Engineer: This site on aspartate dehydrogenase from Clostridia mixes charged side chains with hydrophobic ones and exposed backbone. How does an antibody Fv satisfy them all?

The target is: MAFFKKVPAVSYDPATQEPAVRRSICTGEMTVGFIDRRTGQFHDLRRVDGPKELEEFRKSVGGAEIKTIY

The starting Fv is: VH: EVQLQQSGPELVKPGASVKISCKTSGYTSTSYDMYWVKQSLGKSLEWIGGNDYGTGRVTYKQFFKGKATLTVDKSSSTAYMELRSLTSEDSAVYYCARVEPYDEDIKEFWGQGTSVTVSS VL: DIVMTQSQKFMSTSVGDRVSVTCKSSQNVEDIVAWYQQKPGQSPKALIYSASTRFSGVPDHFTGSGSGTDFTLTISNVQSADLAEYFCQQAPWGQVTFGGGTKLEIK

Predicted structure:
């Protein structure tokens, strides 16, 4: 039986959390996480070091639109 | 209005170090995201490194690791770049740049440049 | 390291013309490209980020386009004040790299 490795869905509440990526203009670093919709505060999950890791995050939030912030 | 004022020109000998300052004046957001750029005569812009205020992390281009050290003194709104073990190849104009986010737009401010001349 | 190549080092044009400055990256940088203007004797000025979004206060005759590896800055209705060198820059994945520059001359 072939086993497919699947990126697990991240447990989050879409009513209060918005998936986002923060791009640092000064360093070129990118961090994925969630914005608290009530406060607007970004809570980082992890740094992503390439397009593969960013796509993994997108899949983990069920293909939801990812907002870019700076 | 936000302005970045860099320290004056440096004429130094090989092997010395120099510390360039970049002072921000005017009211700004809480972000102190800064980066530094080298421009040699007749050459392009080279990113040296930058700091991300939100993470507290400083990131350098690999070539400049060990050459440049970036620091920020928030109490005086002044960023610093120290260049060590200077050679003639370090002769250039050095710029600081600051990024200021706003609700709907991003602004980027540049210092006037600091000329560093390394002479033997 | 990612290399950004601006194959045209010099371009000459006239007031009212449209010119396109091109930039190629050595790797896919998605849309994480910026454009800078440096007028003679001045500091660089940011024009475009995210390939096509103008910084606040940048005139709308500057237009950015492209994604992946091929990027273009288009200057429509060129004005004498557009005499400058133009640099592309990429910023993904913890690296920041500038192109070699394109000097635009106005006749």
């Amino acid at each position: 039986m072939a086993f497919f490795k699947k990126v697990p869905a991240v447990s989050y509440d879409p009513a209060t959390q918005e998936p986002a990526v923060r791009r640092s203009i000064c360093t070129g670093e990118m961090t994925v996480g969630f914005i608290d919709r009530r406060t607007g505060q970004f809570h980082d999950l992890r740094r992503v070091d390439g397009p593969k890791e960013l796509e993994e995050f997108r899949k983990s939030v069920g293909g939801a639109e990812i907002k870019t912030i700076y | 209005e936000v302005q970045l004022q860099q320290s004056g020109p440096e004429l130094v000998k090989p092997g010395a170090s120099v510390k360039i300052s970049c002072k921000t004046s005017g009211y700004t957001s809480t972000s102190y995201d800064m980066y530094w750029v080298k421009q040699s005569l007749g050459k392009s812009l080279e990113w040296i490194g930058g700091n991300d205020y939100g993470t507290g992390r400083v990131t350098y281009k690999q070539f400049f690791k060990g050459k440049a050290t970036l620091t920020v003194d928030k109490s005086s709104s002044t960023a610093y770049m120290e260049l060590r073990s200077l050679t003639s190849e370090d002769s250039a104009v050095y710029y600081c740049a600051r990024v200021e986010p706003y609700d709907e737009d991003i602004k980027e401010f540049w210092g006037q440049g600091t000329s560093v001349t390394v002479s033997s | 390291d990612i290399v950004m190549t601006q194959s045209q080092k010099f371009m000459s044009t006239s007031v009212g013309d449209r010119v396109s400055v091109t930039c190629k990256s050595s790797q896919n940088v998605e849309d994480i490209v910026a454009w800078y203007q440096q007028k003679p004797g001045q500091s660089p000025k940011a024009l475009i980020y995210s390939a096509s979004t103008r910084f606040s206060g940048v005139p709308d005759h500057f237009t950015g386009s492209g994604s992946g590896t091929d990027f273009t800055l288009t200057i429509s209705n060129v004005q004498s004040a557009d005499l400058a060198e133009y640099f592309c820059q990429q910023a993904p994945w913890g690296q920041v790299t500038f192109g070699g520059g394109t000097k635009l001359e106005i006749k």

Analyst: Every structure and binding outcome here is computed, with nothing measured. Numbering is sequential along each chain. H: and L: mark the heavy and light chains, and target residues have no prefix. Each variant is compared with the incumbent, the best design so far.

Engineer: Should I worry that H:D33F might wreck binding?

Analyst: Yes, binding is predicted to worsen. H:Asp33 in CDR-H1 forms a salt bridge with Arg22, whereas the variant has no reliable docking pose. The ring may be too bulky here.

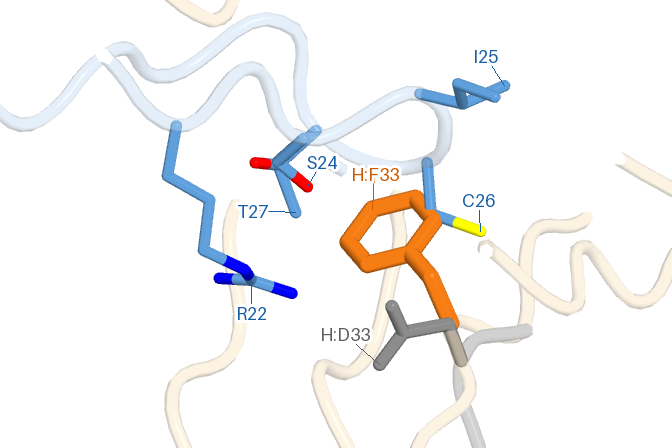
H:D33F is overlaid on the earlier pose near Arg22 and Cys26, with the old side chain gray, the new orange and target residues blue. Only one of the repeated predictions is pictured each time, with dashes for its possible hydrogen bonds; the description keeps to bonds found in a majority of the models.

Engineer: Is H:D33S with L:P92A harmful or helpful?

Analyst: Very helpful, by prediction, and both carry forward. H:Ser33 trades the Arg22 salt bridge for packing against Cys26, while L:Ala92 in CDR-L3, like the proline, hardly meets the target. H:Tyr53 gains packing on Arg22 and H:Thr55 a hydrogen bond to Glu29, though L:Asp31 loses its Arg23 salt bridge. Smaller residues may let the loops settle, but neither mutation can take sole credit.

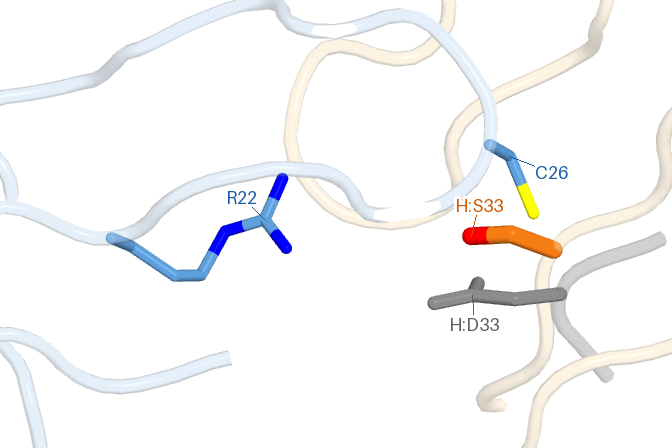
H:D33S is shown with Arg22 and Cys26.

Engineer: Would ordering H:T55K, L:I32L and L:G94L together give me a better binder?

Analyst: No, a far worse predicted binder. In CDR-H2, H:Lys55 replaces the Glu29 hydrogen bond with a salt bridge. L:Leu32 in CDR-L1 adds Met30 to its Arg23 contact, and L:Leu94 in CDR-L3 adds packing on Glu29. However, H:Asp52 and H:Tyr53 lose their contacts with Arg22, so the larger residues may displace CDR-H2.

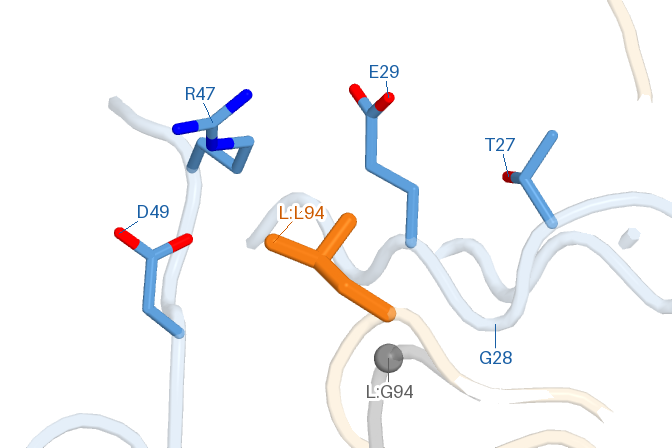
L:G94L is shown with Gly28, Glu29 and Asp49.

Engineer: If we swap in H:G50N, H:G54Y and L:S50P, does the binder hold on differently?

Analyst: Yes, its predicted hold is far weaker, with no dependable pose. The CDR-H2 glycines only graze the target, H:Gly50 at Cys26 and Thr27, H:Gly54 at Arg22. Proline in CDR-L2 removes the hydroxyl available for L:Ser50's hydrogen bond to Tyr70. Any of these changes could be responsible.

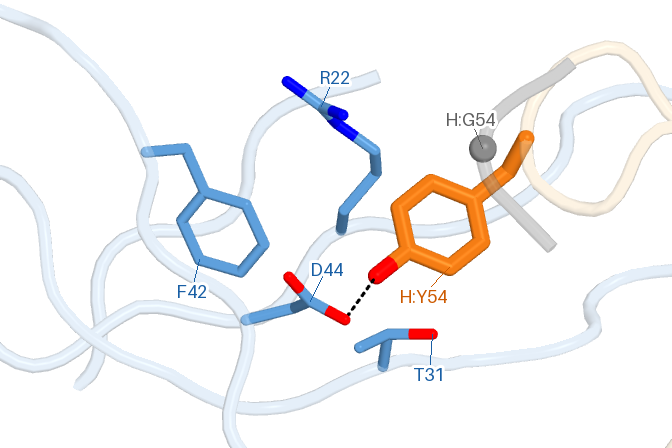
H:G54Y is shown with Arg22, Thr31, Phe42 and Asp44.

Engineer: I'm worried L:I32A could damage binding. Should I be?

Analyst: No, it is predicted to enhance it, and joins the incumbent. Isoleucine packs against Arg23, which alanine merely brushes. L:Asp31 regains its Arg23 salt bridge as L:Glu30 loses its own, while H:Pro101 reaches Tyr70 and L:Asn28 reaches Pro51. The extra room plausibly lets neighbouring residues seat better.

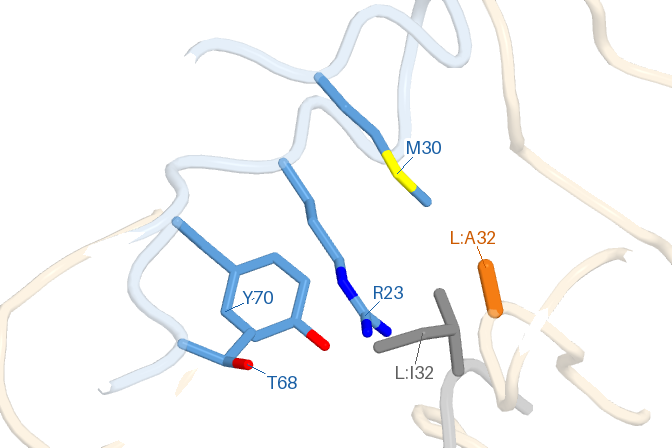
L:I32A is shown with Arg23, Met30 and Tyr70.

Engineer: Do H:S33F, H:G54E and L:S50L together harm or help?

Analyst: They do great predicted harm, leaving no credible pose. They replace the serine against Cys26, the glycine near Arg22 and the serine bonded to Tyr70. Phenylalanine at H:33 is already unfavorable alone, making it a suspect.

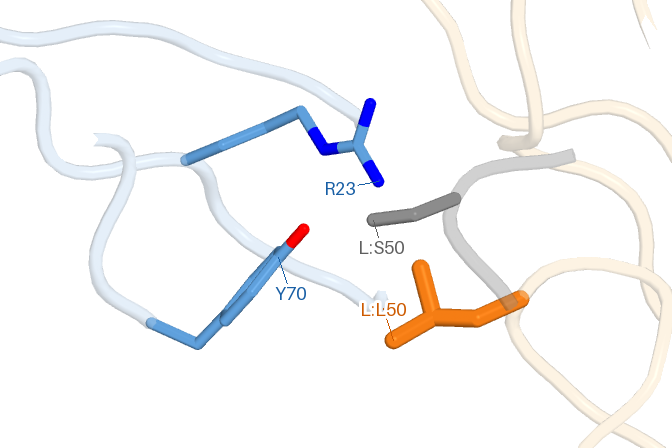
L:S50L is shown with Arg23 and Tyr70.

Engineer: Would H:Y53E with L:D31L get me a better binder?

Analyst: No, a worse one in the model. H:Tyr53 in CDR-H2 hydrogen-bonds to Tyr70's backbone, and L:Asp31 in CDR-L1 pairs with Arg23. Neither replacement keeps a stable contact. Leucine cannot complement arginine's charge, which probably contributes.

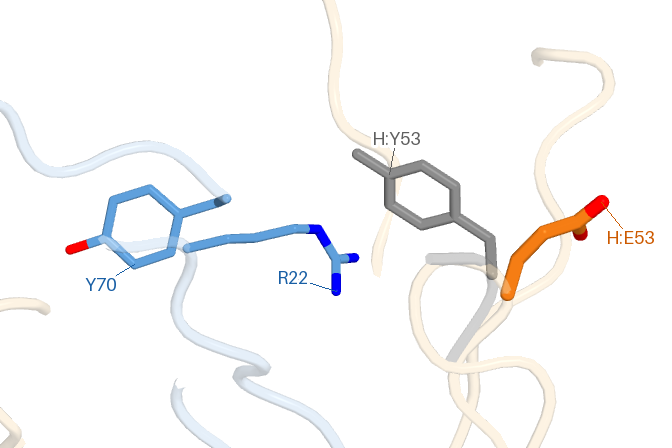
H:Y53E is shown with Arg22 and Tyr70.

Engineer: Does swapping in H:M34N change the hold?

Analyst: Not really; the prediction is about the same, so the incumbent stays. Either residue at this CDR-H1 position only skims Cys26, which may explain the tolerance.

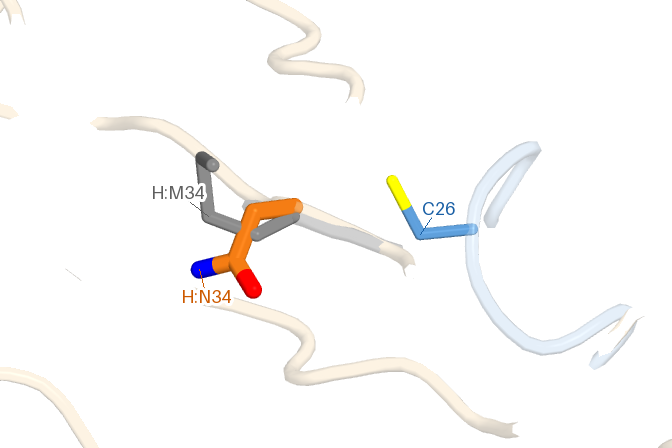
H:M34N is shown with Cys26.

Engineer: Should I fear for binding with H:Y35F and H:N51L?

Analyst: No, predicted binding seems largely unchanged, and neither is kept. H:Phe35 in CDR-H1 packs against Cys26 as tyrosine does, suggesting the hydroxyl is dispensable. H:51 in CDR-H2 stays at the fringe of Cys26 and Thr27.

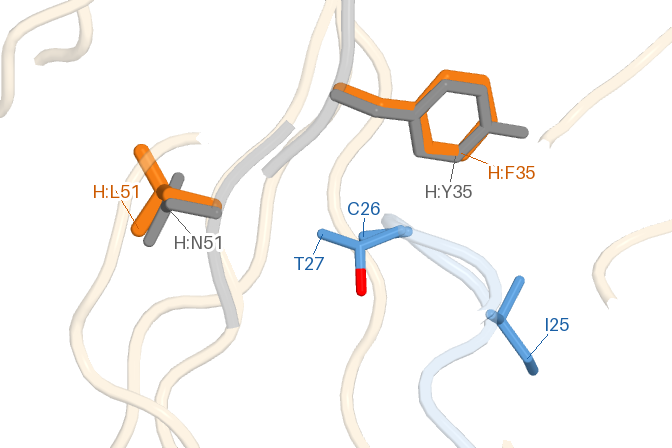
H:Y35F and H:N51L are shown with Ile25, Cys26 and Thr27.

Engineer: Is H:M34I with L:W93Y harmful or helpful?

Analyst: Very harmful, the model suggests. H:34 remains marginal. L:Trp93 in CDR-L3 covers Met30, Val48, Asp49, Gly50, Pro51 and Leu54. Tyrosine keeps the backbone bond to Gly28 but misses Leu54, and the H:Pro101 and L:Asn28 contacts disappear. The smaller ring is the likelier cause, though it isn't tested alone.

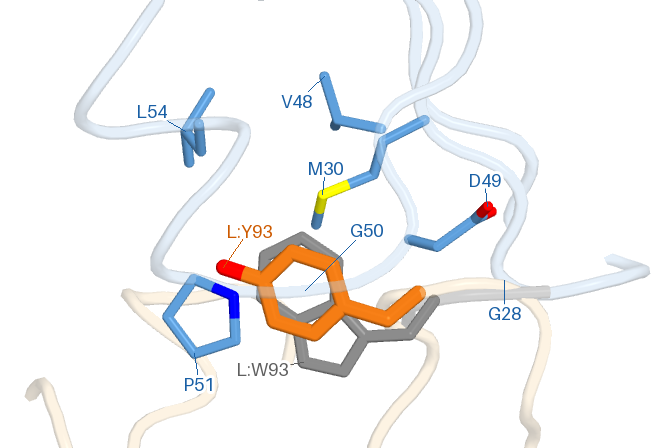
L:W93Y is shown with Met30, Pro51 and Leu54.

Engineer: Would ordering H:M34N, H:D52N and H:I106L improve on what I have?

Analyst: Yes, that gives a better predicted binder, and all three carry forward. H:Asp52 in CDR-H2 pairs with Arg22 but sits near the like-charged Glu29. Asparagine gives up that salt bridge and a Ser24 hydrogen bond, still packs against Ser24, and hydrogen-bonds to Glu29. H:Leu106 in CDR-H3 keeps isoleucine's contacts with Ile25 and Tyr70, and H:34 stays peripheral. Relieving repulsion is a plausible reason, although H:D52N isn't isolated.

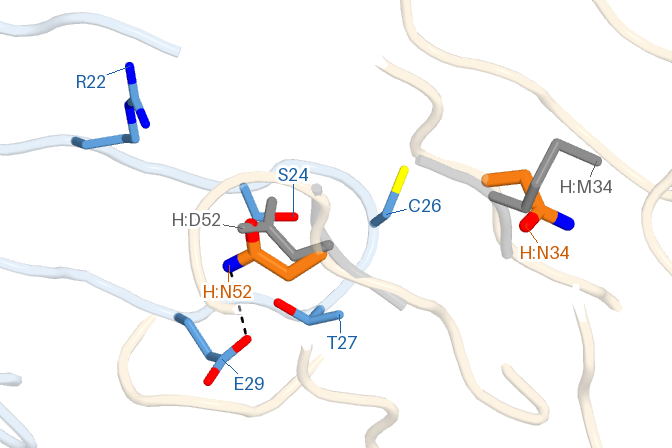
H:D52N and H:M34N are shown with Arg22, Ser24, Cys26 and Glu29.

Engineer: If we swap in H:N34S, H:Y35F and H:N52Y, does the grip change?

Analyst: Yes, the modelled grip weakens greatly. H:34 and H:35 meet Cys26 as before. H:Tyr52 lies against Arg22, Ser24 and Glu29, but both it and H:Thr55 lose their hydrogen bonds to Glu29, and H:Val99 leaves Ile25. The ring may disrupt a compact polar network.

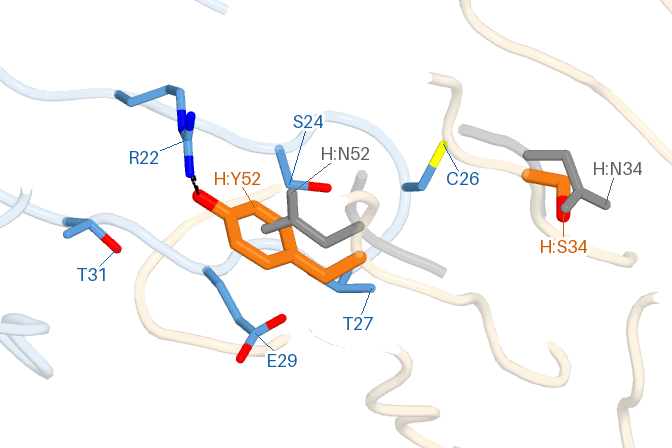
H:N52Y and H:N34S are shown with Arg22, Ser24, Cys26 and Glu29.

Engineer: Might H:N34D, H:Y35Q and L:A32Y together wreck binding?

Analyst: Yes, predicted binding worsens sharply, and no trustworthy pose emerges. They add a charge near Cys26, remove the ring packed against it, and put bulk beside Arg23 and Met30. Their individual effects can't be separated.

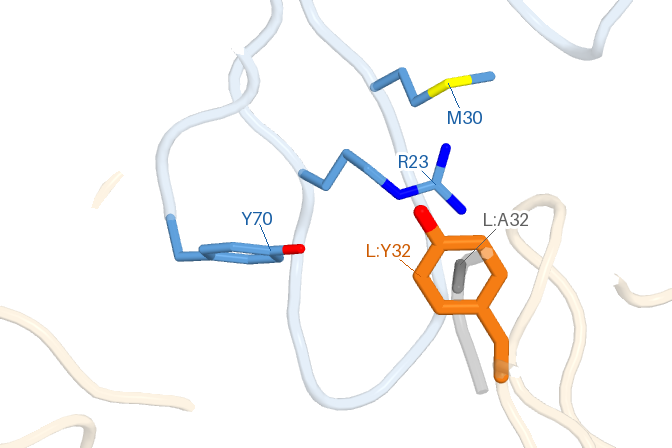
L:A32Y is shown with Arg23, Met30 and Tyr70.

Engineer: Does H:G50Q harm or help?

Analyst: It harms greatly, by prediction, with no convincing pose. Glycine makes scant contact with Cys26 and Thr27, but may leave the space that loop needs. That also fits the earlier variant containing H:G50N.

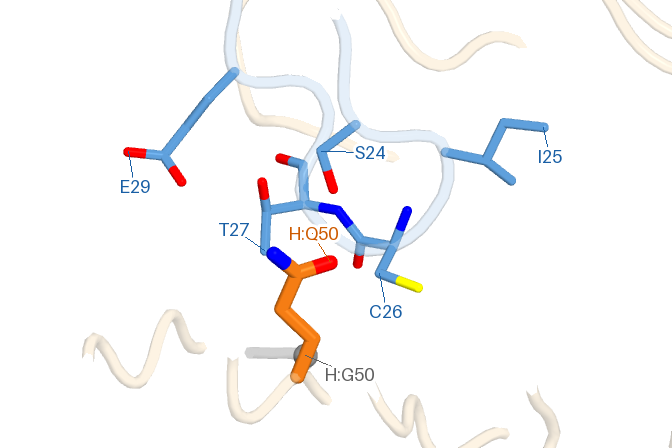
H:G50Q is overlaid on the earlier pose near Cys26 and Thr27.

Engineer: Would H:G54H with H:D103R be a better binder to order?

Analyst: No, it is predicted to be about equivalent, so the incumbent stands. Unlike glycine, H:His54 packs against Arg22 and hydrogen-bonds to it and to Tyr70's backbone. H:103 in CDR-H3 makes no lasting contact with either charge. The contacts don't explain why nothing is gained.

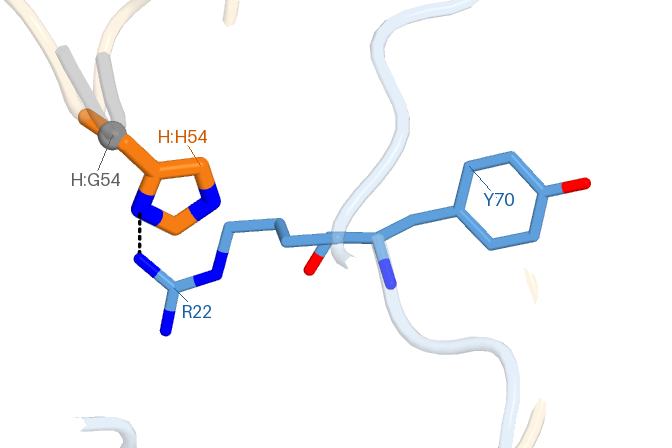
H:G54H is shown with Arg22 and Tyr70.

Engineer: With L:G94L alone, does the binder hold on differently?

Analyst: Yes, it loses some predicted hold. Leucine retains glycine's backbone bond to Gly28 and adds packing on Glu29 and Asp49. Covering carboxylates with hydrocarbon may cost hydration, or the loop may need glycine's flexibility.

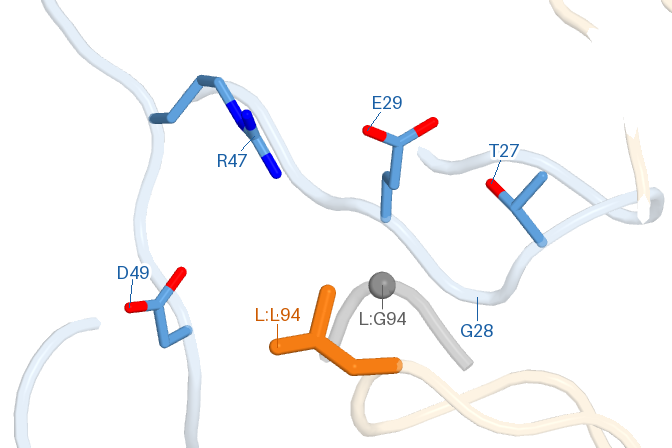
L:G94L is shown with Gly28, Glu29 and Asp49.

Engineer: Which design comes out best?

Analyst: The one carrying H:D33S, H:M34N, H:D52N, H:I106L, L:I32A and L:P92A. It has a confidently modelled interface and is predicted to bind far better than the start.

Its sequence is: VH: EVQLQQSGPELVKPGASVKISCKTSGYTSTSYSNYWVKQSLGKSLEWIGGNNYGTGRVTYKQFFKGKATLTVDKSSSTAYMELRSLTSEDSAVYYCARVEPYDEDLKEFWGQGTSVTVSS VL: DIVMTQSQKFMSTSVGDRVSVTCKSSQNVEDAVAWYQQKPGQSPKALIYSASTRFSGVPDHFTGSGSGTDFTLTISNVQSADLAEYFCQQAAWGQVTFGGGTKLEIK

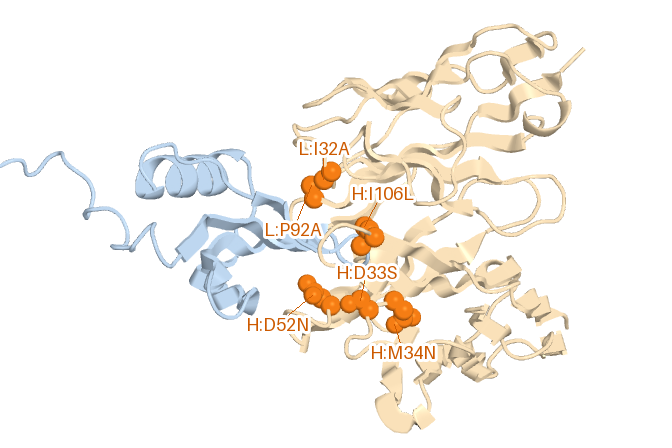
The whole final complex shows the target pale blue, the binder pale orange and the changed side chains as orange spheres.

Engineer: What does this target want from a binder?

Analyst: The predictions favor enclosing the Ile25 to Gly28 loop, with an aromatic H:35, H:Trp47, aliphatic H:Val99 and H:Leu106, and backbone bonds from CDR-L3. They favor L:Trp93's broad ring across Met30 through to Leu54, and L:Tyr49 and L:Ser50 against Tyr70.

Among the charges, they favor neutral donors at H:52 and H:55 alongside H:Arg57 for Glu29, with L:Asp31 facing Arg23 and L:Glu30 facing Arg58. They also favor small residues at H:33 and L:32, and glycine at H:50 and L:94. Avoid bulk at those positions and probably an acid beside Glu29, and don't assume that added contacts mean better predicted binding.